The target is a putative CC-NBS-LRR resistance protein from Trifolieae, possibly just one domain of it.

Target sequence: MWFKNELNCLPSIHKMTFTWCSHLKALPDWICNISSLQRIEMKSCYNLALLPDGMTRLTNLHTLEINSCPLLIEECQTKTSATWSKIDHIPNIGSSYGT

Starting antibody Fv, numbered sequentially along each chain: VH: QVQLVQSGAEVKKPGSSVKVSCKASGGTFSDLTIGWVRQAPGQGLEWVGSVTPRFGKTNYARKFQGRVTITADKSSNIAYMELTSLRFEDTAVYYCARVEGSIDIDSDPIAHLSMDVWGQGTTVTVSS VL: QSALTQPPSASGSPGQSVTISCTGTYNDVENFVLDSWYQQHAGKVPKLMIFEGSERPSGVPDRFSGSKSGNTASLTVSGLQAEDEADYYCSSESFSSVAFVFGGGTKLTVL

Predicted complex (target, then binder):
Amino acid sequence: MWFKNELNCLPSIHKMTFTWCSHLKALPDWICNISSLQRIEMKSCYNLALLPDGMTRLTNLHTLEINSCPLLIEECQTKTSATWSKIDHIPNIGSSYGT
Amino acid sequence: QVQLVQSGAEVKKPGSSVKVSCKASGGTFSDLTIGWVRQAPGQGLEWVGSVTPRFGKTNYARKFQGRVTITADKSSNIAYMELTSLRFEDTAVYYCARVEGSIDIDSDPIAHLSMDVWGQGTTVTVSS
Amino acid sequence: QSALTQPPSASGSPGQSVTISCTGTYNDVENFVLDSWYQQHAGKVPKLMIFEGSERPSGVPDRFSGSKSGNTASLTVSGLQAEDEADYYCSSESFSSVAFVFGGGTKLTVL
């Protein structure tokens, strides 16, 4: 990612969308340093299964949308999982398989 | 809910300076980027520059390079725009706005900027 | 920095659709993205209507739609209402340099 090493030179970022990232198995750790993030959307990332440990540092994150990301949705359905513990502080978590 | 409230109208003579303030409330100031846009009477919108308070990072439009200084005071949640060597054509309404970024990641990543929250504007009149 | 060209005026009757175009001049260098529209009623502050090419902020009616093809962005106002009479500005932005370029504006008149 061309901007991951220069985060402190960027303007405030409120939203990140990951779409059709077929090779992506985990969200990258560096997103957890973007304290201004309010919304993360994942769409059709079929191999995405893992979230970074630092998700709890995203205290402004209000919305997490997981659309057509079956592996991650399955991980989040287990409320006692390590994956769920990373996101259970987020007020609005949505998921769907086909839209 | 971020709100931006600007300082009041100013009347200035050519060759002088003006410093307009923009107070932010309702959010975390260090997480904002504050941009400045001006609009001369009967004219369109013109970008001036920005500051990102967390890092003190500024960006200025080429037209204003050397005459503008944009600062942020994190202790008071106020951003400032100072314009020096004022000319008659600097007569305008000066707006501050929250600059928001978003990043779409796919095979061809795209980064976006917009201004979604605006201050009420500060009229600066340059007259002799 | 890029130049953005808009028609100076546009008009339509209530209930019709009006499309305002915005064309960027291809230039060799800056990574400017043409994807935003602002509405400004006379004497009022600008209001963001479209961002990311086609997204609407909360509170903006879905009769406002944005699209982009090549160097041209379009704002379409369907179901035209008297309150839509305003100036409309497109913008392009460089994320890395935190820079905005605006079109000259289009005055929309509702007949």

All structures and binding outcomes here come from prediction, and none has been measured.

The first mutant, heavy-chain Thr52→Ile, is computed to be neutral. Thr52 sits in CDR-H2 and only grazes target Leu10 and Pro11. Isoleucine keeps the branched shape while adding hydrophobic surface, and it settles against target Pro11, while nearby heavy-chain Phe55 picks up a contact with target Cys9. The extra packing brings no clear predicted benefit, so the starting design remains the parent sequence.

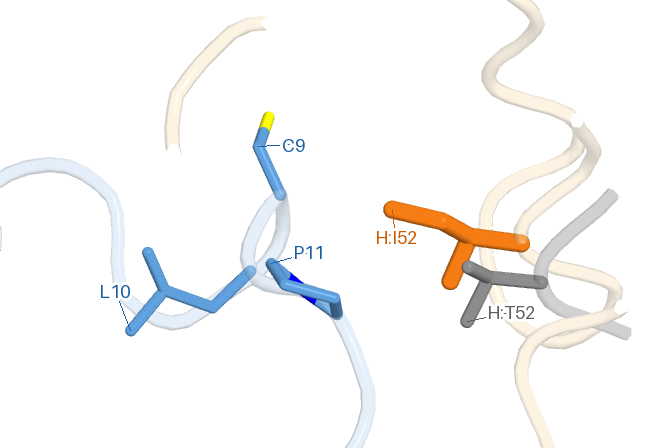
Heavy-chain Thr52→Ile beside target Cys9, Leu10 and Pro11, with the old side chain in gray, the new one in orange and target residues in blue. In every panel, a dashed line is a polar contact in that particular model; the discussion ignores those that don't recur across predictions.

Heavy-chain Leu32→Phe + Ala111→Ser is computed to be strongly unfavorable. In the parent sequence, Leu32 of CDR-H1 hydrogen-bonds through its backbone to target Ser12, and Ala111 of CDR-H3 rests against target Trp2. The mutant cannot be placed reliably on the target, so there are no new contacts to compare. A rigid ring might disturb CDR-H1, or a hydroxyl might suit the tryptophan surface poorly, but the two effects cannot be separated.

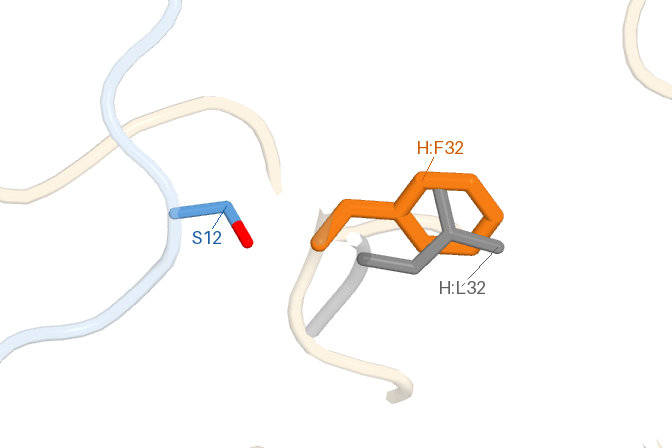
Heavy-chain Leu32→Phe, overlaid on the parent's pose, next to target Ser12.

On its own, heavy-chain Gly101→Asp is computed to be highly unfavorable. This CDR-H3 glycine makes backbone-to-backbone hydrogen bonds with target Ser12 and His14, which bring the two chains very close. With aspartate there, no convincing complex emerges. The likely reason is that this close approach leaves little room for a side chain, or needs a backbone shape that glycine adopts most easily.

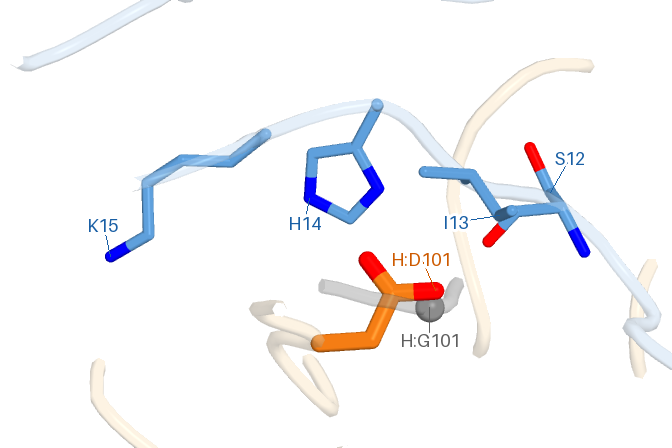
Heavy-chain Gly101→Asp with target Ser12, Ile13, His14 and Lys15.

With heavy-chain Ile103→Leu, the computed result is essentially unchanged. Ile103 does two jobs in CDR-H3: its backbone pairs with target Lys15 and Thr17, as neighboring β-strands do, and its side chain lies against target Phe3 and Ile13. Leucine preserves both and also reaches target Met16, while light-chain Phe95 loses its contact with target Trp2. The gain and loss may offset each other, and the parent sequence keeps isoleucine.

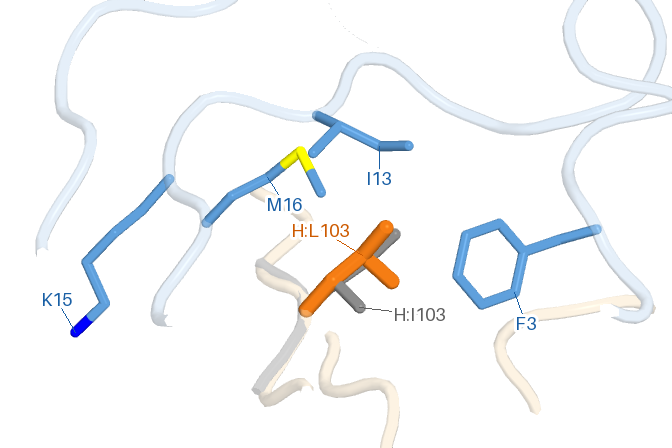
Heavy-chain Ile103→Leu among target Phe3, Ile13, Lys15 and Met16.

The pair heavy-chain Thr33→His + Phe55→His is computed to be unfavorable by a wide margin. Thr33 in CDR-H1 touches target Pro11 and hydrogen-bonds to both the backbone and side chain of target Ser12, while Phe55 in CDR-H2 leans on target Asn8. The mutant has no dependable binding geometry. Histidine probably cannot reproduce the short-range bonding of a threonine hydroxyl, although the more polar ring at position 55 could also be responsible.

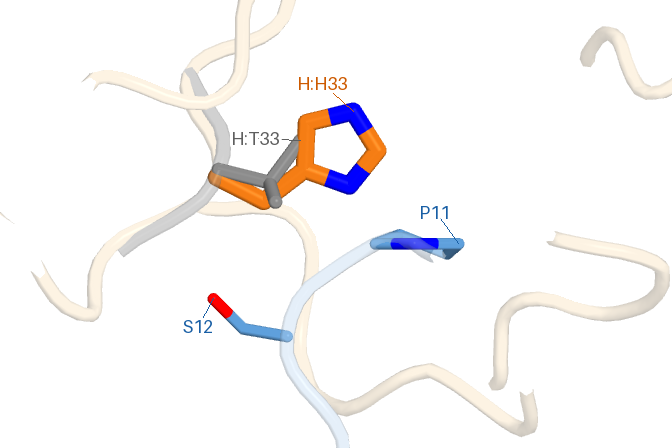
Heavy-chain Thr33→His, superimposed on the parent's pose, with target Pro11 and Ser12.

Heavy-chain Gly101→Thr + Asp104→Gly is computed to be very unfavorable. Gly101 provides the close backbone pairing with target Ser12 and His14, whereas Asp104, also in CDR-H3, only brushes target Thr17. How the mutant would dock is unresolved. The result fits the idea that position 101 has no room for a side chain, though a new glycine at 104 could also loosen the loop.

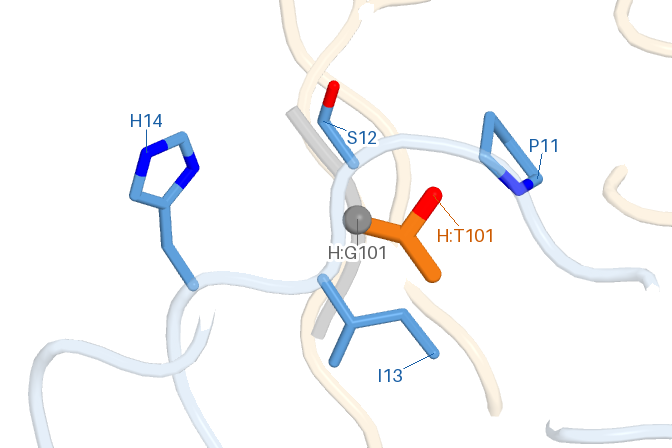
Heavy-chain Gly101→Thr alongside target Pro11, Ser12, Ile13 and His14.

For heavy-chain Leu32→Pro + Thr52→Tyr, the computed effect is unfavorable. Leu32 had a backbone hydrogen bond to target Ser12 and Thr52 lay at the edge of target Leu10 and Pro11, but the mutant's placement is too uncertain to show what replaces these contacts. Proline restricts the backbone and may reshape CDR-H1, while tyrosine may be too large for a space that accepts isoleucine. Either could account for the loss.

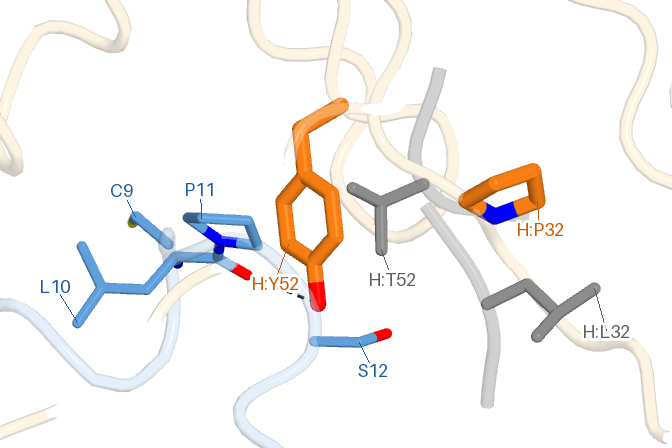
Heavy-chain Leu32→Pro + Thr52→Tyr near target Cys9, Leu10, Pro11 and Ser12.

Combining heavy-chain Lys57→Leu + Asp104→Met is computed to be strongly unfavorable. Both original residues are peripheral, with Lys57 of CDR-H2 just reaching target Cys9 and Asp104 just reaching target Thr17. Even so, replacing the two charges with hydrophobic groups leaves no trustworthy model of the complex. Such light contacts do not explain so large an effect.

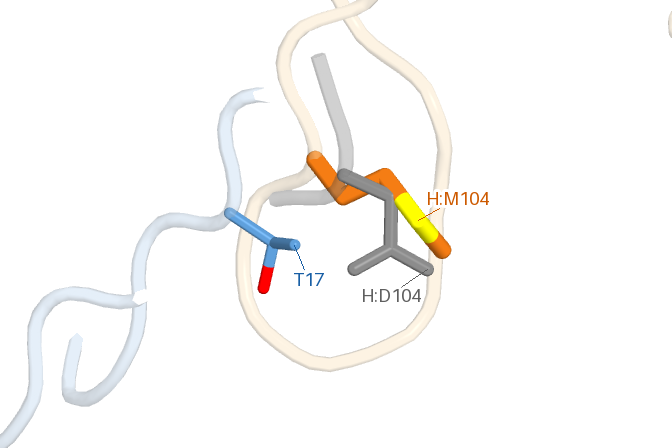
Heavy-chain Asp104→Met next to target Thr17.

The mutant heavy-chain Lys57→Arg + Val99→Ala is computed to be unfavorable. Lys57 and the CDR-H3 residue Val99 make marginal contact with target Cys9 and Ser12, respectively, and neither replacement touches the target consistently. The antibody shifts, losing the hydrogen bonds from heavy-chain Asp31 to target Asn60 and from heavy-chain Leu32 to target Ser12, as well as the contact between heavy-chain Ala111 and target Trp2. This suggests that one or both mutated positions help hold the binding loops in place.

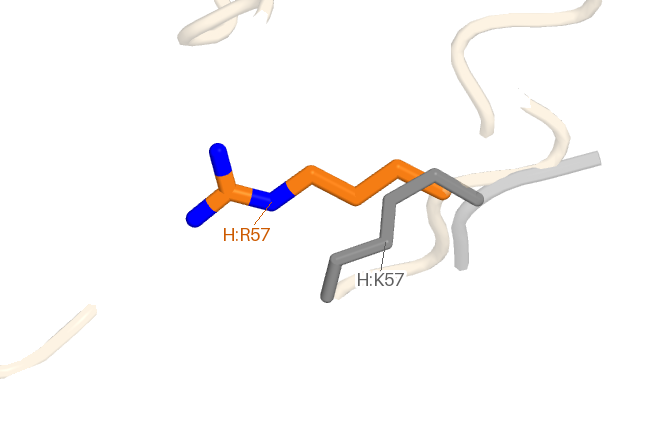
Heavy-chain Lys57→Arg, with the parent antibody overlaid on the mutant's pose and no target residue near enough to draw.

Heavy-chain Ile103→Ser is computed to be severely unfavorable. Serine could in principle keep the backbone pairing with target Lys15 and Thr17, but it is too small and polar to replace isoleucine against target Phe3 and Ile13, and no reliable bound arrangement is found. Since leucine is tolerated here, the reasonable inference is that this site needs hydrophobic bulk as well as backbone hydrogen bonds.

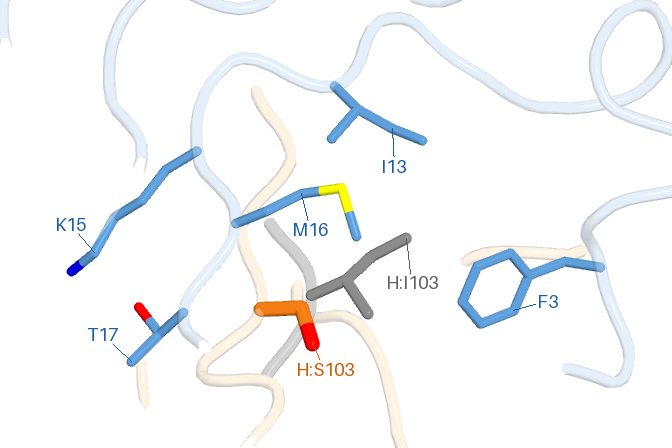
Heavy-chain Ile103→Ser, placed on the parent's pose, with target Phe3, Ile13, Lys15, Met16 and Thr17.

The single mutation heavy-chain Thr52→Arg is computed to be highly unfavorable. A small residue bordering target Leu10 and Pro11 becomes a long, charged one, and the prediction no longer settles on a credible complex. Taken with the neutral isoleucine and the unfavorable tyrosine-containing pair, this suggests a confined, fairly nonpolar space that suits compact side chains.

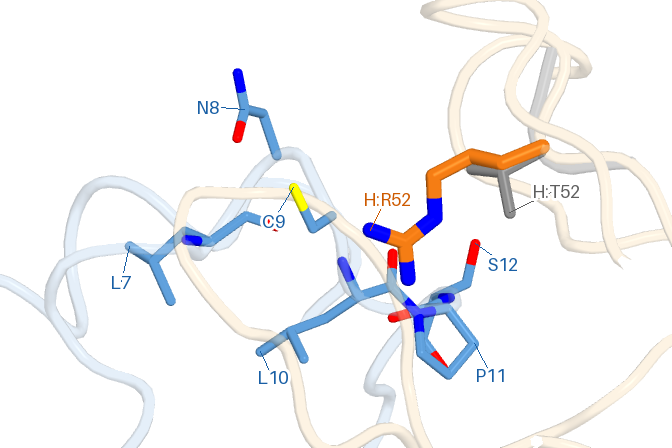
Heavy-chain Thr52→Arg, overlaid on the parent's pose, beside the target stretch from Leu7 to Ser12.

Heavy-chain Glu100→Ser + Ile103→Leu is computed to be favorable, and this mutant becomes the parent sequence. Like the glutamate before it, Ser100 in CDR-H3 both touches and hydrogen-bonds to target His14, and heavy-chain Arg98 now lies against that histidine too. Leu103 keeps the backbone pairing and the contact with target Ile13, exchanging target Phe3 for Met16 in this model.

There are losses as well: heavy-chain Gly101 gives up its bond to the target His14 side chain while keeping its backbone pairing, and both heavy-chain Ala111 and light-chain Phe95 leave target Trp2. Because Ile103→Leu alone is neutral, the benefit probably comes from Ser100 or from the combination. The shorter side chain may let Arg98 approach the histidine.

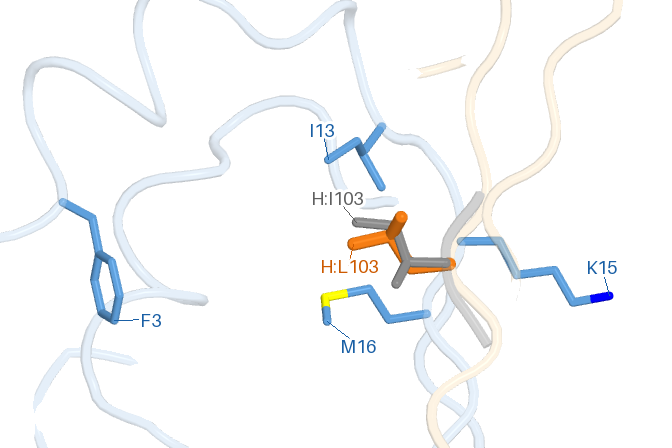
Heavy-chain Ile103→Leu in the double mutant, with target Phe3, Ile13, Lys15 and Met16.

On this background, heavy-chain Ile110→Thr is computed to be favorable and is carried forward. Neither residue at this CDR-H3 position makes a persistent contact with the target, so the contacts do not explain the gain. A smaller, more polar side chain may suit the loop's own shape or solvent exposure, but that is conjecture.

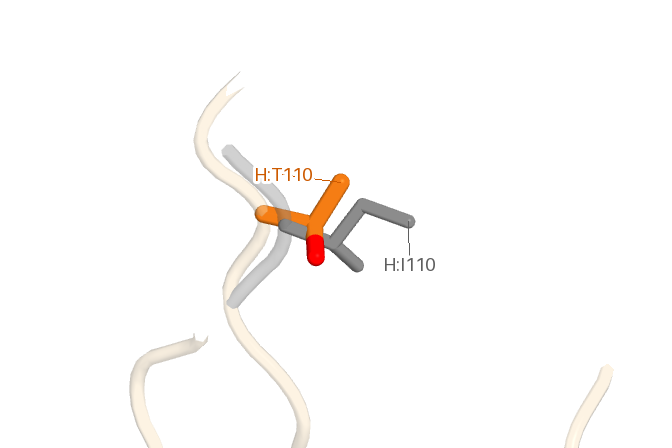
Heavy-chain Ile110→Thr, with no target residue close enough to be shown.

With heavy-chain Asp31→Gln + Leu32→Lys, the outcome is computed to be unfavorable. Both CDR-H1 positions keep their backbone hydrogen bonds to target Ser12, and Gln31 still bonds to target Ser35 and sits against Ser35 and Ser36. However, it lacks aspartate's hydrogen bond to target Asn60. In CDR-H2, heavy-chain Arg54 loses its bond to target Ser35, and heavy-chain Phe55 loses a contact that the current parent sequence makes with target Leu7. A short carboxylate may organize this polar patch better than a longer amide, though the added lysine could share the blame.

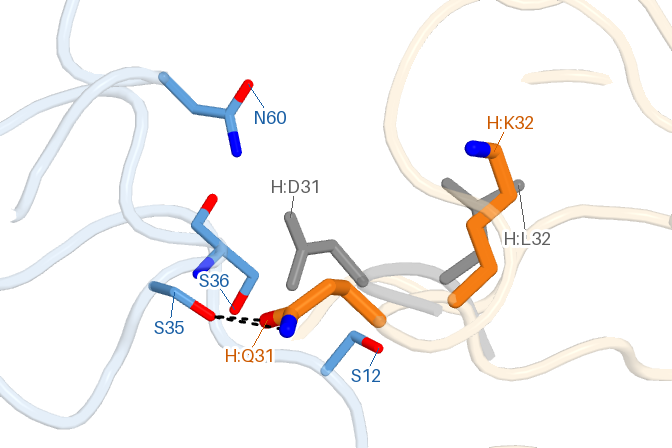
Heavy-chain Asp31→Gln + Leu32→Lys with target Ser12, Ser35, Ser36 and Asn60.

Heavy-chain Asp31→Ser + Leu103→Gln is computed to be very unfavorable. In the current parent sequence, Asp31 bonds to target Ser35 and Asn60, and Leu103 nestles among target Phe3, Ile13 and Met16. The mutant's contacts cannot be assigned with confidence. Glutamine brings a polar amide into that hydrophobic cluster, which fits the result with serine at 103, but the simultaneous loss of Asp31 may also contribute.

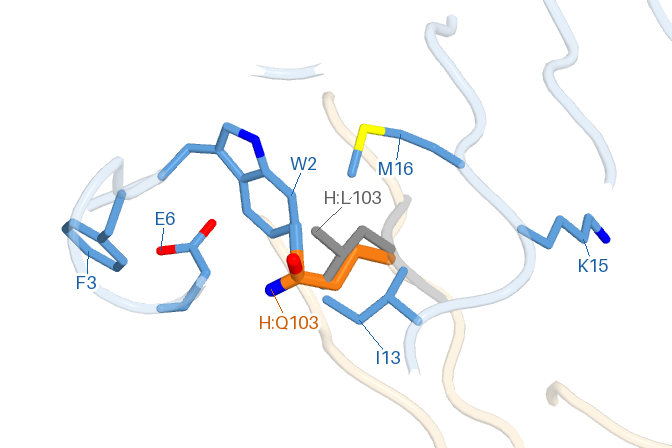
Heavy-chain Leu103→Gln amid target Trp2, Phe3, Glu6, Ile13, Lys15 and Met16.

The pair heavy-chain Asp104→Glu + Asp106→Gly is computed to be favorable, and both mutations are kept. Glu104 skims target Thr17 much as aspartate did. Asp106, further along CDR-H3, rested against target Thr19, whereas Gly106 only lightly meets target Thr19 and Cys21. With less direct packing, the contacts offer no clear reason for the gain. Glycine might ease the turn at the end of the paired strand, but neither mutation is tested alone.

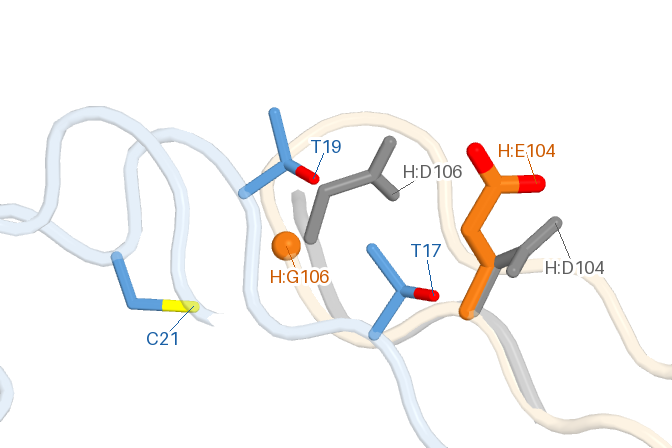
Heavy-chain Asp104→Glu + Asp106→Gly near target Thr17, Thr19 and Cys21.

The best design overall carries heavy-chain Glu100→Ser + Ile103→Leu + Asp104→Glu + Asp106→Gly + Ile110→Thr, all in CDR-H3, with the light chain unchanged. It is computed to be far more favorable than the starting design, although confidence in its predicted interface is only moderate.

Final sequence: VH: QVQLVQSGAEVKKPGSSVKVSCKASGGTFSDLTIGWVRQAPGQGLEWVGSVTPRFGKTNYARKFQGRVTITADKSSNIAYMELTSLRFEDTAVYYCARVSGSLEIGSDPTAHLSMDVWGQGTTVTVSS VL: QSALTQPPSASGSPGQSVTISCTGTYNDVENFVLDSWYQQHAGKVPKLMIFEGSERPSGVPDRFSGSKSGNTASLTVSGLQAEDEADYYCSSESFSSVAFVFGGGTKLTVL

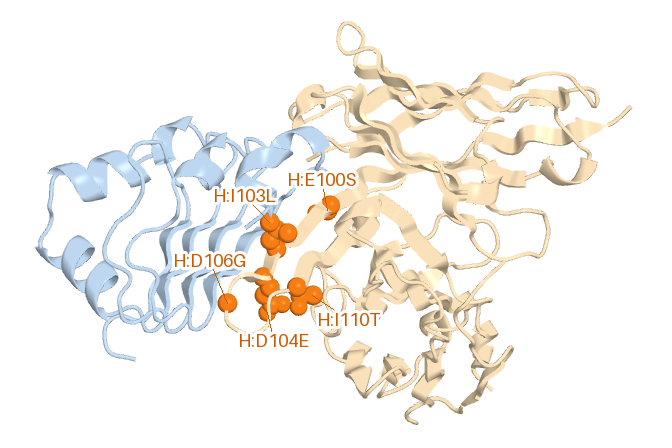
The whole final complex, with the target in pale blue, the antibody in pale orange and side chains that differ from the start as orange spheres.

Against this target, the predictions favor a CDR-H3 that pairs its backbone with the target stretch from Ser12 to Thr19, through heavy-chain positions 101, 103 and 105. Position 101 appears to need glycine, and 103 an aliphatic side chain such as leucine or isoleucine for the patch formed by target Phe3, Ile13 and Met16. Heavy-chain Ile105, which is never varied, extends that packing to target Met1, Met16 and Phe18. Around this core, the preferred heavy chain has a small hydrogen-bonding serine at 100 beside target His14, threonine at 110, and Glu104 together with Gly106.

The favored models also keep heavy-chain Thr33 bonded to target Ser12, heavy-chain Asp31 bonded to target Ser35 and Asn60, and heavy-chain Phe55 against target Leu7 and Asn8. Other contacts are retained but untested: heavy-chain Arg54 bonds to target Ser35, heavy-chain Leu113 and light-chain Phe95 and Val98 give target Pro11 a hydrophobic surround, and light-chain Glu52 forms a salt bridge with target Lys15. Contact with target Trp2 appears dispensable.

In the heavy chain, the predictions argue most clearly against a side chain at 101, a polar residue at 103 and a long, charged residue at 52. Paired mutations also suggest caution at positions 31 to 33 and at lightly contacting sites such as 57 and 99, which may matter for positioning the loops.